Mutating an antibody Fv against a histidine phosphatase

The target is a histidine phosphatase from Pseudobutyrivibrio ruminis: MKILVIRHGEVCYTWSRWCTSEEFDKECIAYDQASIKYTAYKLPSIGTDNVFISSLSRSRETAESIFNNVMPRRTEWVDEVPLKSSFDTKIRLPLWFWNLSGRLQWYVNSSKQPEGRSCTQERAKKIVDLICREGIDGVIVTHGFFMHTLLREMKQRGFIIGNSRISYQNGGYVIAEK

The starting Fv, with each chain numbered sequentially and its residues prefixed H: or L: (target residues have no prefix), is: VH: EVQLVESGGGLIQPGGSLRLSCAASGLTISSYEMSWVRQAPGKGLEWVSVINKDGNTYYADSVKGRFTISRDNSKNTLYLQMNSLRAEDTAVYYCARHYVIIGSWGQGTLVTVSS VL: DIQMTQSPSSLSASVGDRVTITCQASQDIEYRVNWYQQKPGKAPKLLIYDTGVMQTGVPSRFSGSGSGTDFTFTISSLQPEDIATYYCQQTYSNTRTFGQGTRLEIK

The predicted pose of the binder on its target:
């Protein structure tokens, strides 16, 4: 059983380097609404109709750009881990601070983030359990941060990760075999 | 194109027996979990029986001991042997494949159990 | 056998309304619930697999949620073509029991 895990294509969005909490939250929403850049991707052929996309438009757009006439299955289980500002402030802070502090709050399951690490692990277990139960080849078009938890769950379930170095770049992929 | 076609329904007296068949095309029956589901006239869906890929079978309590699900891989056909039929077994019987990309149901075959 | 109890048994709503159907299992079934649509005179059609996976071609107005014993099927904006009977089904145990169904009509 081979599963091709793809990070969505590059999004047409330029982040501010410095944001207040409110500005950061607005940019997160705008990023989620932006279209992907058209890019020709070279991906291995799996020859399967079993394609999962997230509920986010960039996942669907990526799948449509890669696979002709695909009829994907949609699930929130492979959505990106949502991110919002870690606290309210009118002081502009660097983008890396908002990303890091938000992901630290995610790690400790803080209620200040929409989703904590435990919830992310649960939905990764759900999608991997489903894939193992189906027992067929598939494609998952998902997101960079969620991919870390997804691939860890797949390894725990006995999948062998085919790449010697995992790439989380936009349009990057990993082949997981079991 | 995947197609499931049920046959073998009809009118039978209480206590009688029937064997329903489900001929499959465009899929290999042994590769999937296959089930029988029935629907009495004007009523809801009732799961009847399942055979999994390993050949293990399970039955609803209402039919256990009377019905037997089986398959013939050489004919690519699913069967439901129904014995000791009762009036409450009157229903349209559907054959269904549990395939997660495209669900597949037949058109159904009517079984009427009446004196 | 695991019993699945649907609520309501029938429902009438206007086009554009949000429609919610619930299904309660007699025991914890994790997330192993499917949702089917059956239009009059037709075989049932699988819409939602394992609570959270929308099958191919299912419009975005359909969604499912829940875990444990309580599950919800939602149509965010009812359309005329959604007239049907809807069924939940548990697939947690080897006995794949259905709920009794919910008949949906448009006012």
């Amino acid at each position: 059983m081979k599963i091709l895990v793809i990070r969505h294509g590059e999004v047409c969005y330029t982040w501010s380097r410095w944001c207040t909490s409110e500005e950061f939250d607005k940019e997160c929403i705008a990023y989620d609404q932006a279209s992907i850049k058209y890019t020709a991707y070279k991906l291995p052929s799996i020859g399967t109709d079993n394609v999962f996309i997230s509920s986010l438009s960039r996942s669907r757009e990526t799948a449509e750009s890669i696979f002709n006439n695909v009829m994907p299955r949609r699930t929130e289980w492979v959505d990106e881990v949502p991110l919002k500002s870690s606290f309210d402030t009118k002081i502009r802070l660097p983008l890396w601070f908002w990303n890091l502090s938000g992901r630290l709050q995610w790690y400790v399951n803080s209620s200040k983030q929409p989703e904590g690490r435990s919830c992310t692990q649960e939905r990764a277990k759900k999608i991997v359990d489903l894939i193992c139960r189906e027992g067929i080849d598939g494609v998952i078009v998902t997101h960079g941060f969620f991919m870390h938890t997804l691939l860890r769950e797949m390894k725990q379930r006995g999948f062998i990760i085919g790449n010697s170095r995992i790439s989380y770049q936009n349009g990057g992929y990993v082949i997981a075999e079991k | 194109e995947v197609q499931l076609v049920e046959s073998g329904g009809g009118l039978i007296q209480p206590g009688g027996s029937l064997r329903l068949s489900c001929a499959a095309s465009g899929l290999t029956i042994s590769s999937y979990e296959m089930s029988w589901v029935r629907q009495a006239p004007g009523k809801g869906l009732e799961w009847v029986s399942v055979i999994n890929k390993d050949g293990n079978t399970y039955y609803a309590d209402s039919v256990k001991g009377r019905f037997t699900i089986s398959r013939d891989n050489s004919k690519n056909t699913l069967y439901l042997q129904m014995n000791s039929l009762r009036a409450e077994d009157t229903a349209v019987y559907y054959c269904a494949r549990h395939y997660v990309i495209i669900g597949s149901w037949g058109q159904g075959t009517l079984v009427t159990v009446s004196s | 056998d695991i019993q699945m109890t649907q609520s309501p048994s029938s429902l009438s709503a206007s086009v554009g309304d949000r429609v919610t159907i619930t299904c309660q299992a007699s025991q914890d079934i994790e997330y192993r619930v499917n949702w089917y649509q059956q239009k009059p005179g037709k075989a049932p059609k699988l819409l939602i697999y394992d609570t959270g996976v929308m099958q191919t071609g299912v419009p975005s107005r359909f969604s499912g949620s829940g875990s444990g014993t309580d599950f919800t099927f939602t149509i965010s904006s009812l359309q005329p073509e959604d007239i049907a009977t809807y069924y939940c089904q548990q697939t947690y145990s080897n006995t794949r029991t259905f709920g009794q169904g919910t008949r949906l009509e448009i006012k």

Every structure here, and every gain, loss or lack of change, is a computational estimate rather than a measurement.

The first step, L:Y31→R/L:T56→I, ranks far lower than the start. In the starting model L:Y31, in CDR-L1, lies against W77 and K126 and hydrogen bonds to D129, while L:T56, in CDR-L2, rests on M71. The variant cannot be placed reliably on the target, so its contacts are unknown. Arginine would trade an aromatic ring for a positive charge beside K126, a plausible liability, but the two mutations cannot be separated. The start remains the working design.

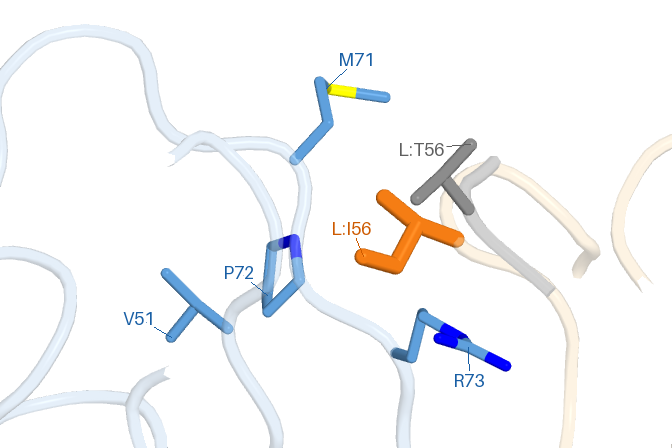
L:T56→I is overlaid on the starting pose near M71, P72 and R73, with the old side chain gray, the new one orange and target residues blue. The close-ups each come from a single predicted structure, whose polar contacts are dashed; the description keeps to bonds found in a majority of the models.

Next, H:Y99→L/L:Y49→E is predicted to be beneficial. The framework residue L:Y49 packed against L130; as glutamate it forms a salt bridge with R73, although it also sits near the like-charged E134. Position H:99, in CDR-H3, only exchanges a glancing contact with I136 for one with E134. L:T56 gains P72, while L:V53 and L:Q55 lose their contacts with R73. The new charge pair is the likeliest source of the gain, and both mutations enter the working design.

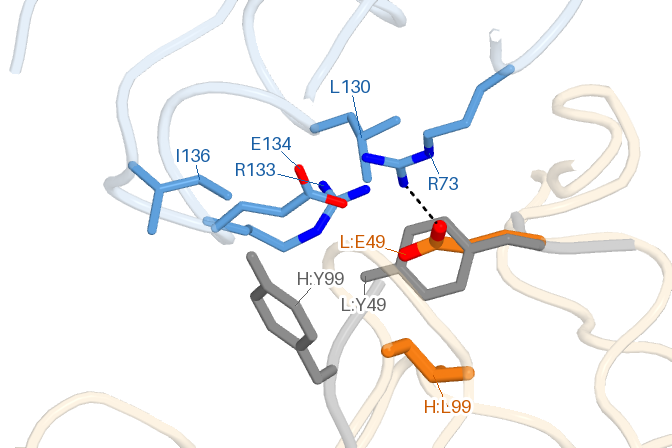
L:Y49→E and H:Y99→L are shown with R73, L130, E134 and I136.

With L:E49→Y/L:T51→I, predicted affinity is much lower, and no dependable pose emerges. Restoring tyrosine removes the charge that paired with R73, yet the starting design had a defined interface with that same tyrosine. Some suspicion therefore falls on L:T51 in CDR-L2. It has no steady target contact, so any effect of isoleucine may come through the shape of the loop. Neither mutation is kept.

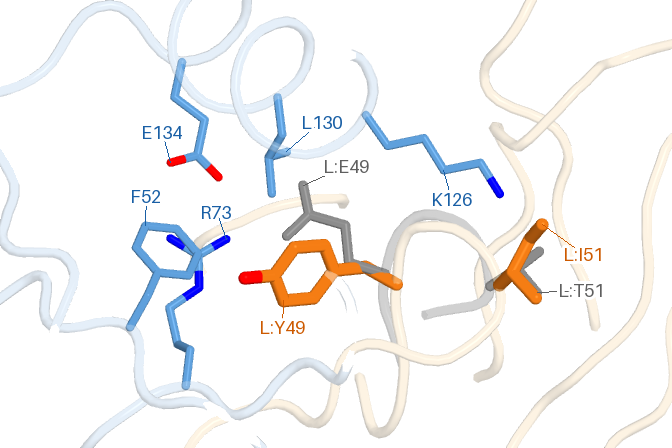
L:E49→Y and L:T51→I are overlaid on the working design's pose, with F52, R73, L130 and E134.

The pair L:Y31→S/L:G52→D underperforms badly in silico, again leaving the binding mode unresolved. Serine is too small to cover W77 and K126 as the tyrosine does. L:G52 hydrogen bonds to T75 through its backbone, and an aspartate side chain could crowd so close an approach. Either change might be enough, and the working design stands.

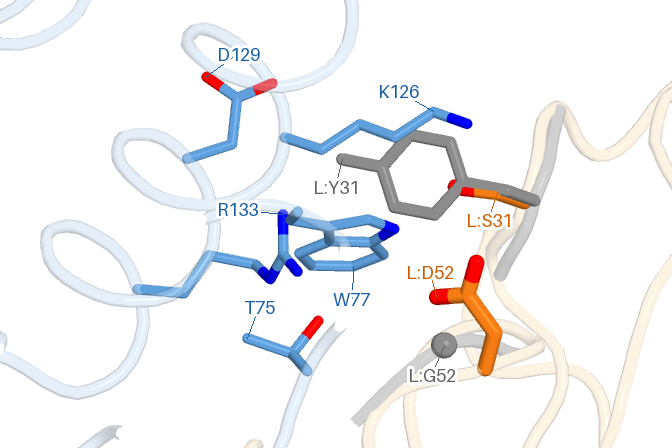
L:G52→D and L:Y31→S are overlaid on the working design's pose beside T75, W77, K126 and D129.

H:L99→G/L:T56→Y ranks higher. Where leucine only brushed E134, H:G99 makes a backbone hydrogen bond to R73. L:Y56 keeps the threonine's partners, M71 and P72, but offers them a broad ring, which suits methionine and proline surfaces. Elsewhere H:K53, in CDR-H2, gains a hydrogen bond to the backbone of G135, and L:V53 and L:Q55 pack against R73. These gains seem to outweigh the loss of H:I101 from I136 and of L:V53 from L130. This variant becomes the working design.

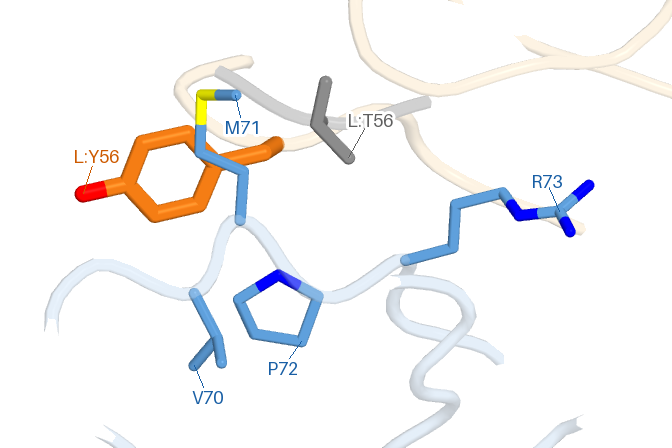
L:T56→Y is shown with V70, M71, P72 and R73.

H:Y32→W/L:Y31→V is predicted to be strongly deleterious and is dropped. H:Y32, in CDR-H1, only grazed I136, and tryptophan finds no steady partner. L:V31 still reaches K126 but leaves W77, suggesting that a small hydrophobic group cannot stand in for the ring. The losses extend further: H:K53 lets go of G135, L:V53 of T75 and L:Q55 of R73.

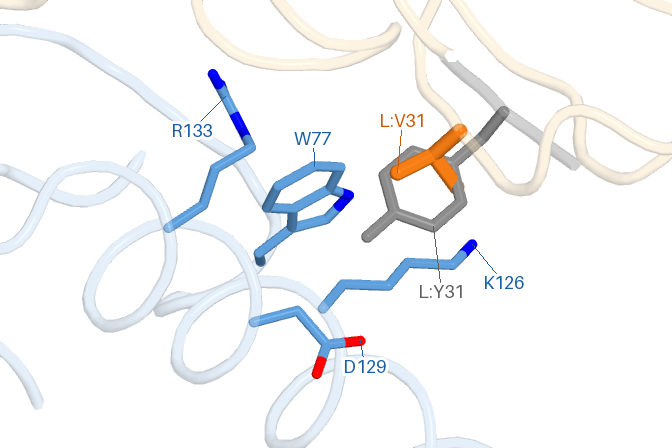
L:Y31→V is shown with W77, K126, D129 and R133.

In CDR-H3, H:G99→L/H:I101→S is predicted to be neutral. Leucine gives up the backbone bond to R73 and packs against E134 instead. Serine replaces the isoleucine's packing on M71 with faint contacts to the target's D49, M71 and R73. These positions appear to have some latitude, and the result hints that L:Y56 mattered more than H:G99 when the two arrived together. The working design is unchanged.

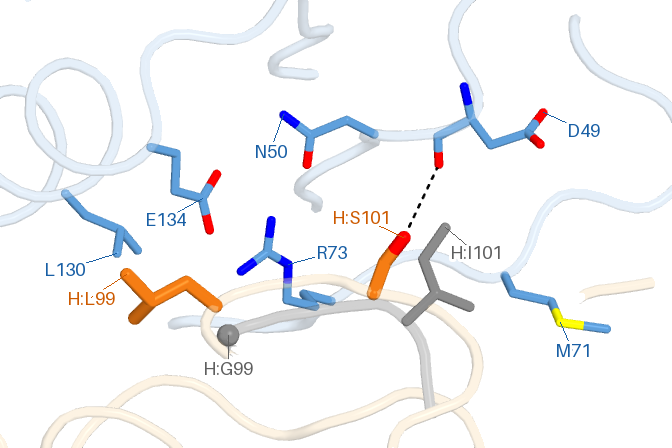
H:I101→S and H:G99→L are shown with the target's D49, M71, R73 and E134.

After L:Y56→T/L:R96→Y, the design ranks lower. Threonine touches M71 and R73 but not P72, and position L:96, in CDR-L3, has no steady contact as either residue. L:D50 picks up W77 and L:V53 moves from R73 to L130, while the H:K53 bond to G135 and the L:Q55 contact with R73 disappear. Loss of the ring at L:56 is the more direct explanation, though an indirect effect of L:Y96 is possible. Both are discarded.

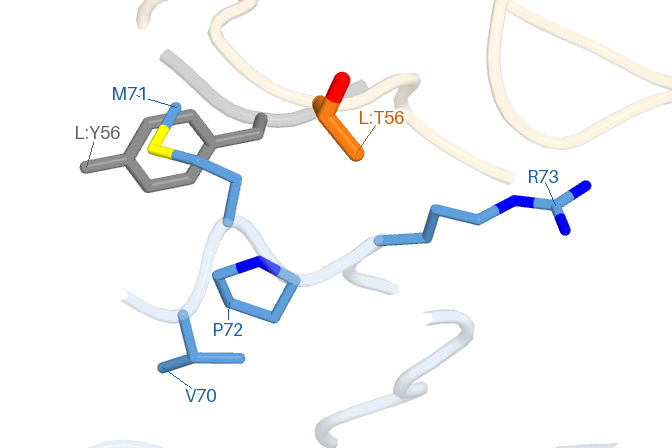
L:Y56→T is shown beside V70, M71, P72 and R73.

L:E49→D/L:G52→T is predicted to be highly damaging. The shorter L:D49 preserves both the salt bridge to R73 and the proximity to E134. L:T52, however, loses the backbone bond to T75 and merely skims R74, T75 and W77, and L:V53 and L:Q55 come away from R73. Together with the earlier aspartate, this suggests that there is little room for a side chain at L:52. The working design keeps its glutamate and glycine.

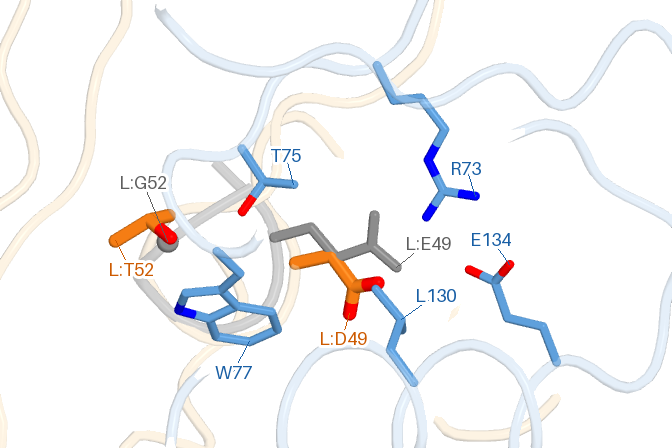
L:E49→D and L:G52→T are shown with R73, T75, W77 and E134.

For L:Y31→M/L:Y56→R, predicted affinity is far lower. L:R56 looks productive in isolation, staying on M71 while making a salt bridge and a hydrogen bond to the target's D49, but it abandons P72. L:M31, like valine before it, keeps K126 and loses W77. L:V53 trades T75 for L130, and the H:K53 bond to G135 and the L:Q55 packing on R73 go too. The new salt bridge apparently cannot make up for removing both tyrosines, and the variant is set aside.

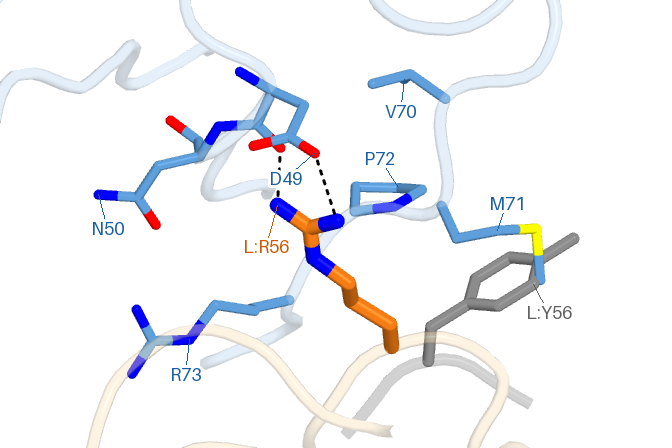
L:Y56→R is shown with the target's D49, M71, P72 and R73.

H:I101→G/L:Y56→T underperforms the working design in silico and is not kept. Glycine loses the isoleucine's contact with M71, and L:Q55 slips off R73. L:T56 touches both M71 and P72 this time, though presumably over less area than tyrosine. Since shrinking H:I101 was tolerated in an earlier pairing, and threonine at L:56 again accompanies a decline, the missing ring is the stronger suspect.

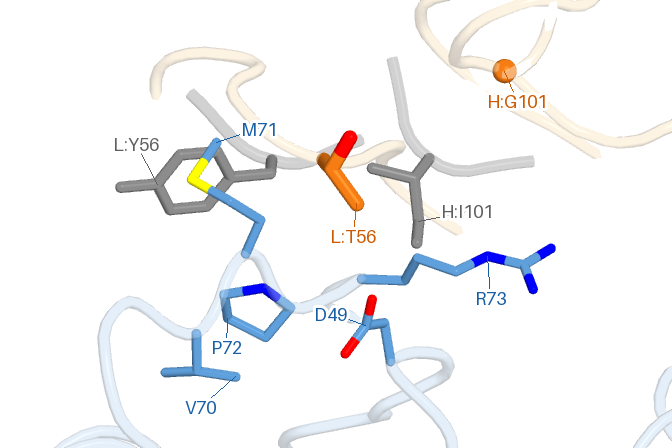
L:Y56→T and H:I101→G are shown with V70, M71, P72 and R73.

The neighboring mutations L:Q55→E/L:Y56→I rank much lower. L:E55 turns a packing contact with R73 into a salt bridge, but that arginine already has L:E49 as a partner, so another acid may add little. Isoleucine holds M71 without reaching P72. L:V53 also leaves R73, and H:K53 loses its hydrogen bonds to the backbone of E134 and G135. The working design stays as it is.

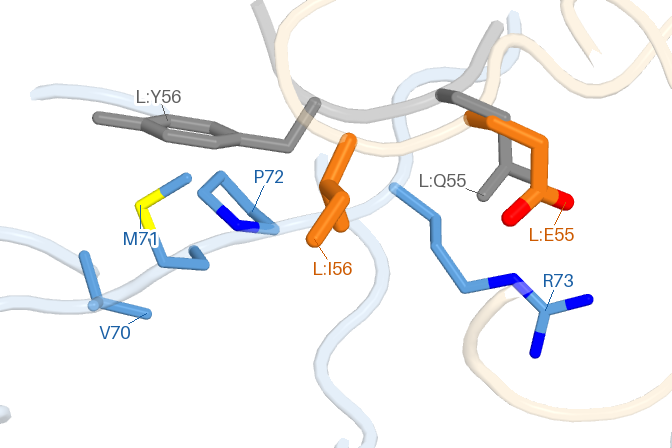
L:Y56→I and L:Q55→E are shown with V70, M71, P72 and R73.

L:R32→W/L:Q55→Y is predicted to be severely deleterious. L:R32, in CDR-L1, packs against R133 despite their like charges. Tryptophan removes that pairing and spreads over D129, L130 and R133, while L:Y31 hydrogen bonds to D129 and the L:T91 backbone to R133. But the salt bridge from L:D50 to R133 breaks, and the positive L:R96 now lies close to R133. Meanwhile L:Y55 hardly reaches R73, and L:V53 loses it. The added contacts seem to cost more valuable ones around both target arginines, and neither mutation is retained.

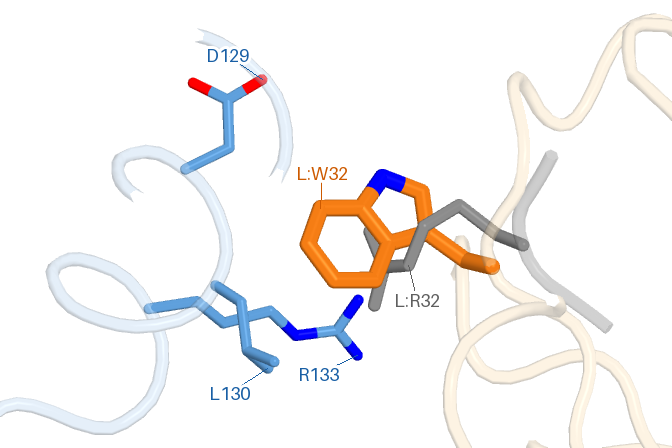
L:R32→W is shown with D129, L130 and R133.

H:K53→M/L:Y31→H ranks far below the working design and yields no trustworthy pose. Methionine lacks the amino group with which H:K53 donates hydrogen bonds to the backbone of E134 and G135. Histidine keeps a ring at L:31, but a smaller, more polar one that may fit W77 and K126 less well. The loss cannot be assigned to either alone, and both are rejected.

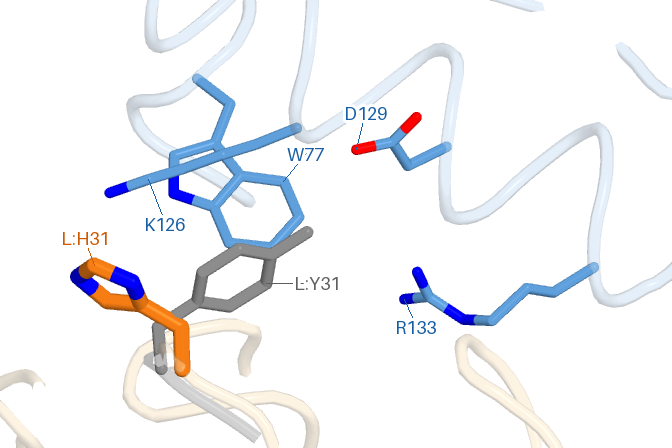
L:Y31→H is overlaid on the working design's pose near W77, K126, D129 and R133.

The best design of the run carries H:Y99→G/L:Y49→E/L:T56→Y. It ranks far higher than the start and has a confidently modelled interface. Its sequence is: VH: EVQLVESGGGLIQPGGSLRLSCAASGLTISSYEMSWVRQAPGKGLEWVSVINKDGNTYYADSVKGRFTISRDNSKNTLYLQMNSLRAEDTAVYYCARHGVIIGSWGQGTLVTVSS VL: DIQMTQSPSSLSASVGDRVTITCQASQDIEYRVNWYQQKPGKAPKLLIEDTGVMQYGVPSRFSGSGSGTDFTFTISSLQPEDIATYYCQQTYSNTRTFGQGTRLEIK

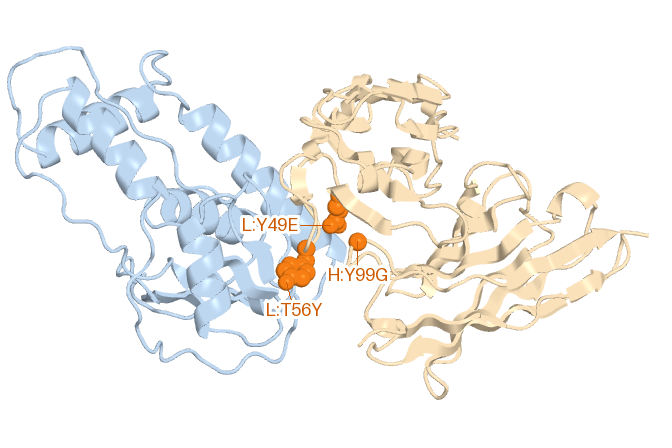
The whole final complex is shown with the target pale blue, the Fv pale orange and the side chains that differ from the start as orange spheres.

Because the mutations came in pairs, what this target wants is inferred from recurring patterns. The predictions favor a CDR-L2 that lies closely along the target loop from M71 to W77. That means glycine at L:52 for the backbone bond to T75, L:V53 packing on R73, T75 and W77, L:M54 pairing backbone to backbone with R74, and L:Q55 against R73. They favor tyrosines on either side, L:Y56 over M71 and P72 and L:Y31 over W77 and K126, and an acid for each of the target's R73 and R133, supplied by L:E49 and L:D50. On the heavy chain they favor a hydrogen bond donor at H:53 for the backbone of E134 and G135, while H:99 and H:101 look more forgiving.

The predictions argue against replacing either of those tyrosines, adding a side chain at L:52, or putting large rings at L:32 and L:55 together. They also give no reason to chase an extra salt bridge or hydrophobic contact when it comes at the expense of the existing fit around P72, R73 and R133.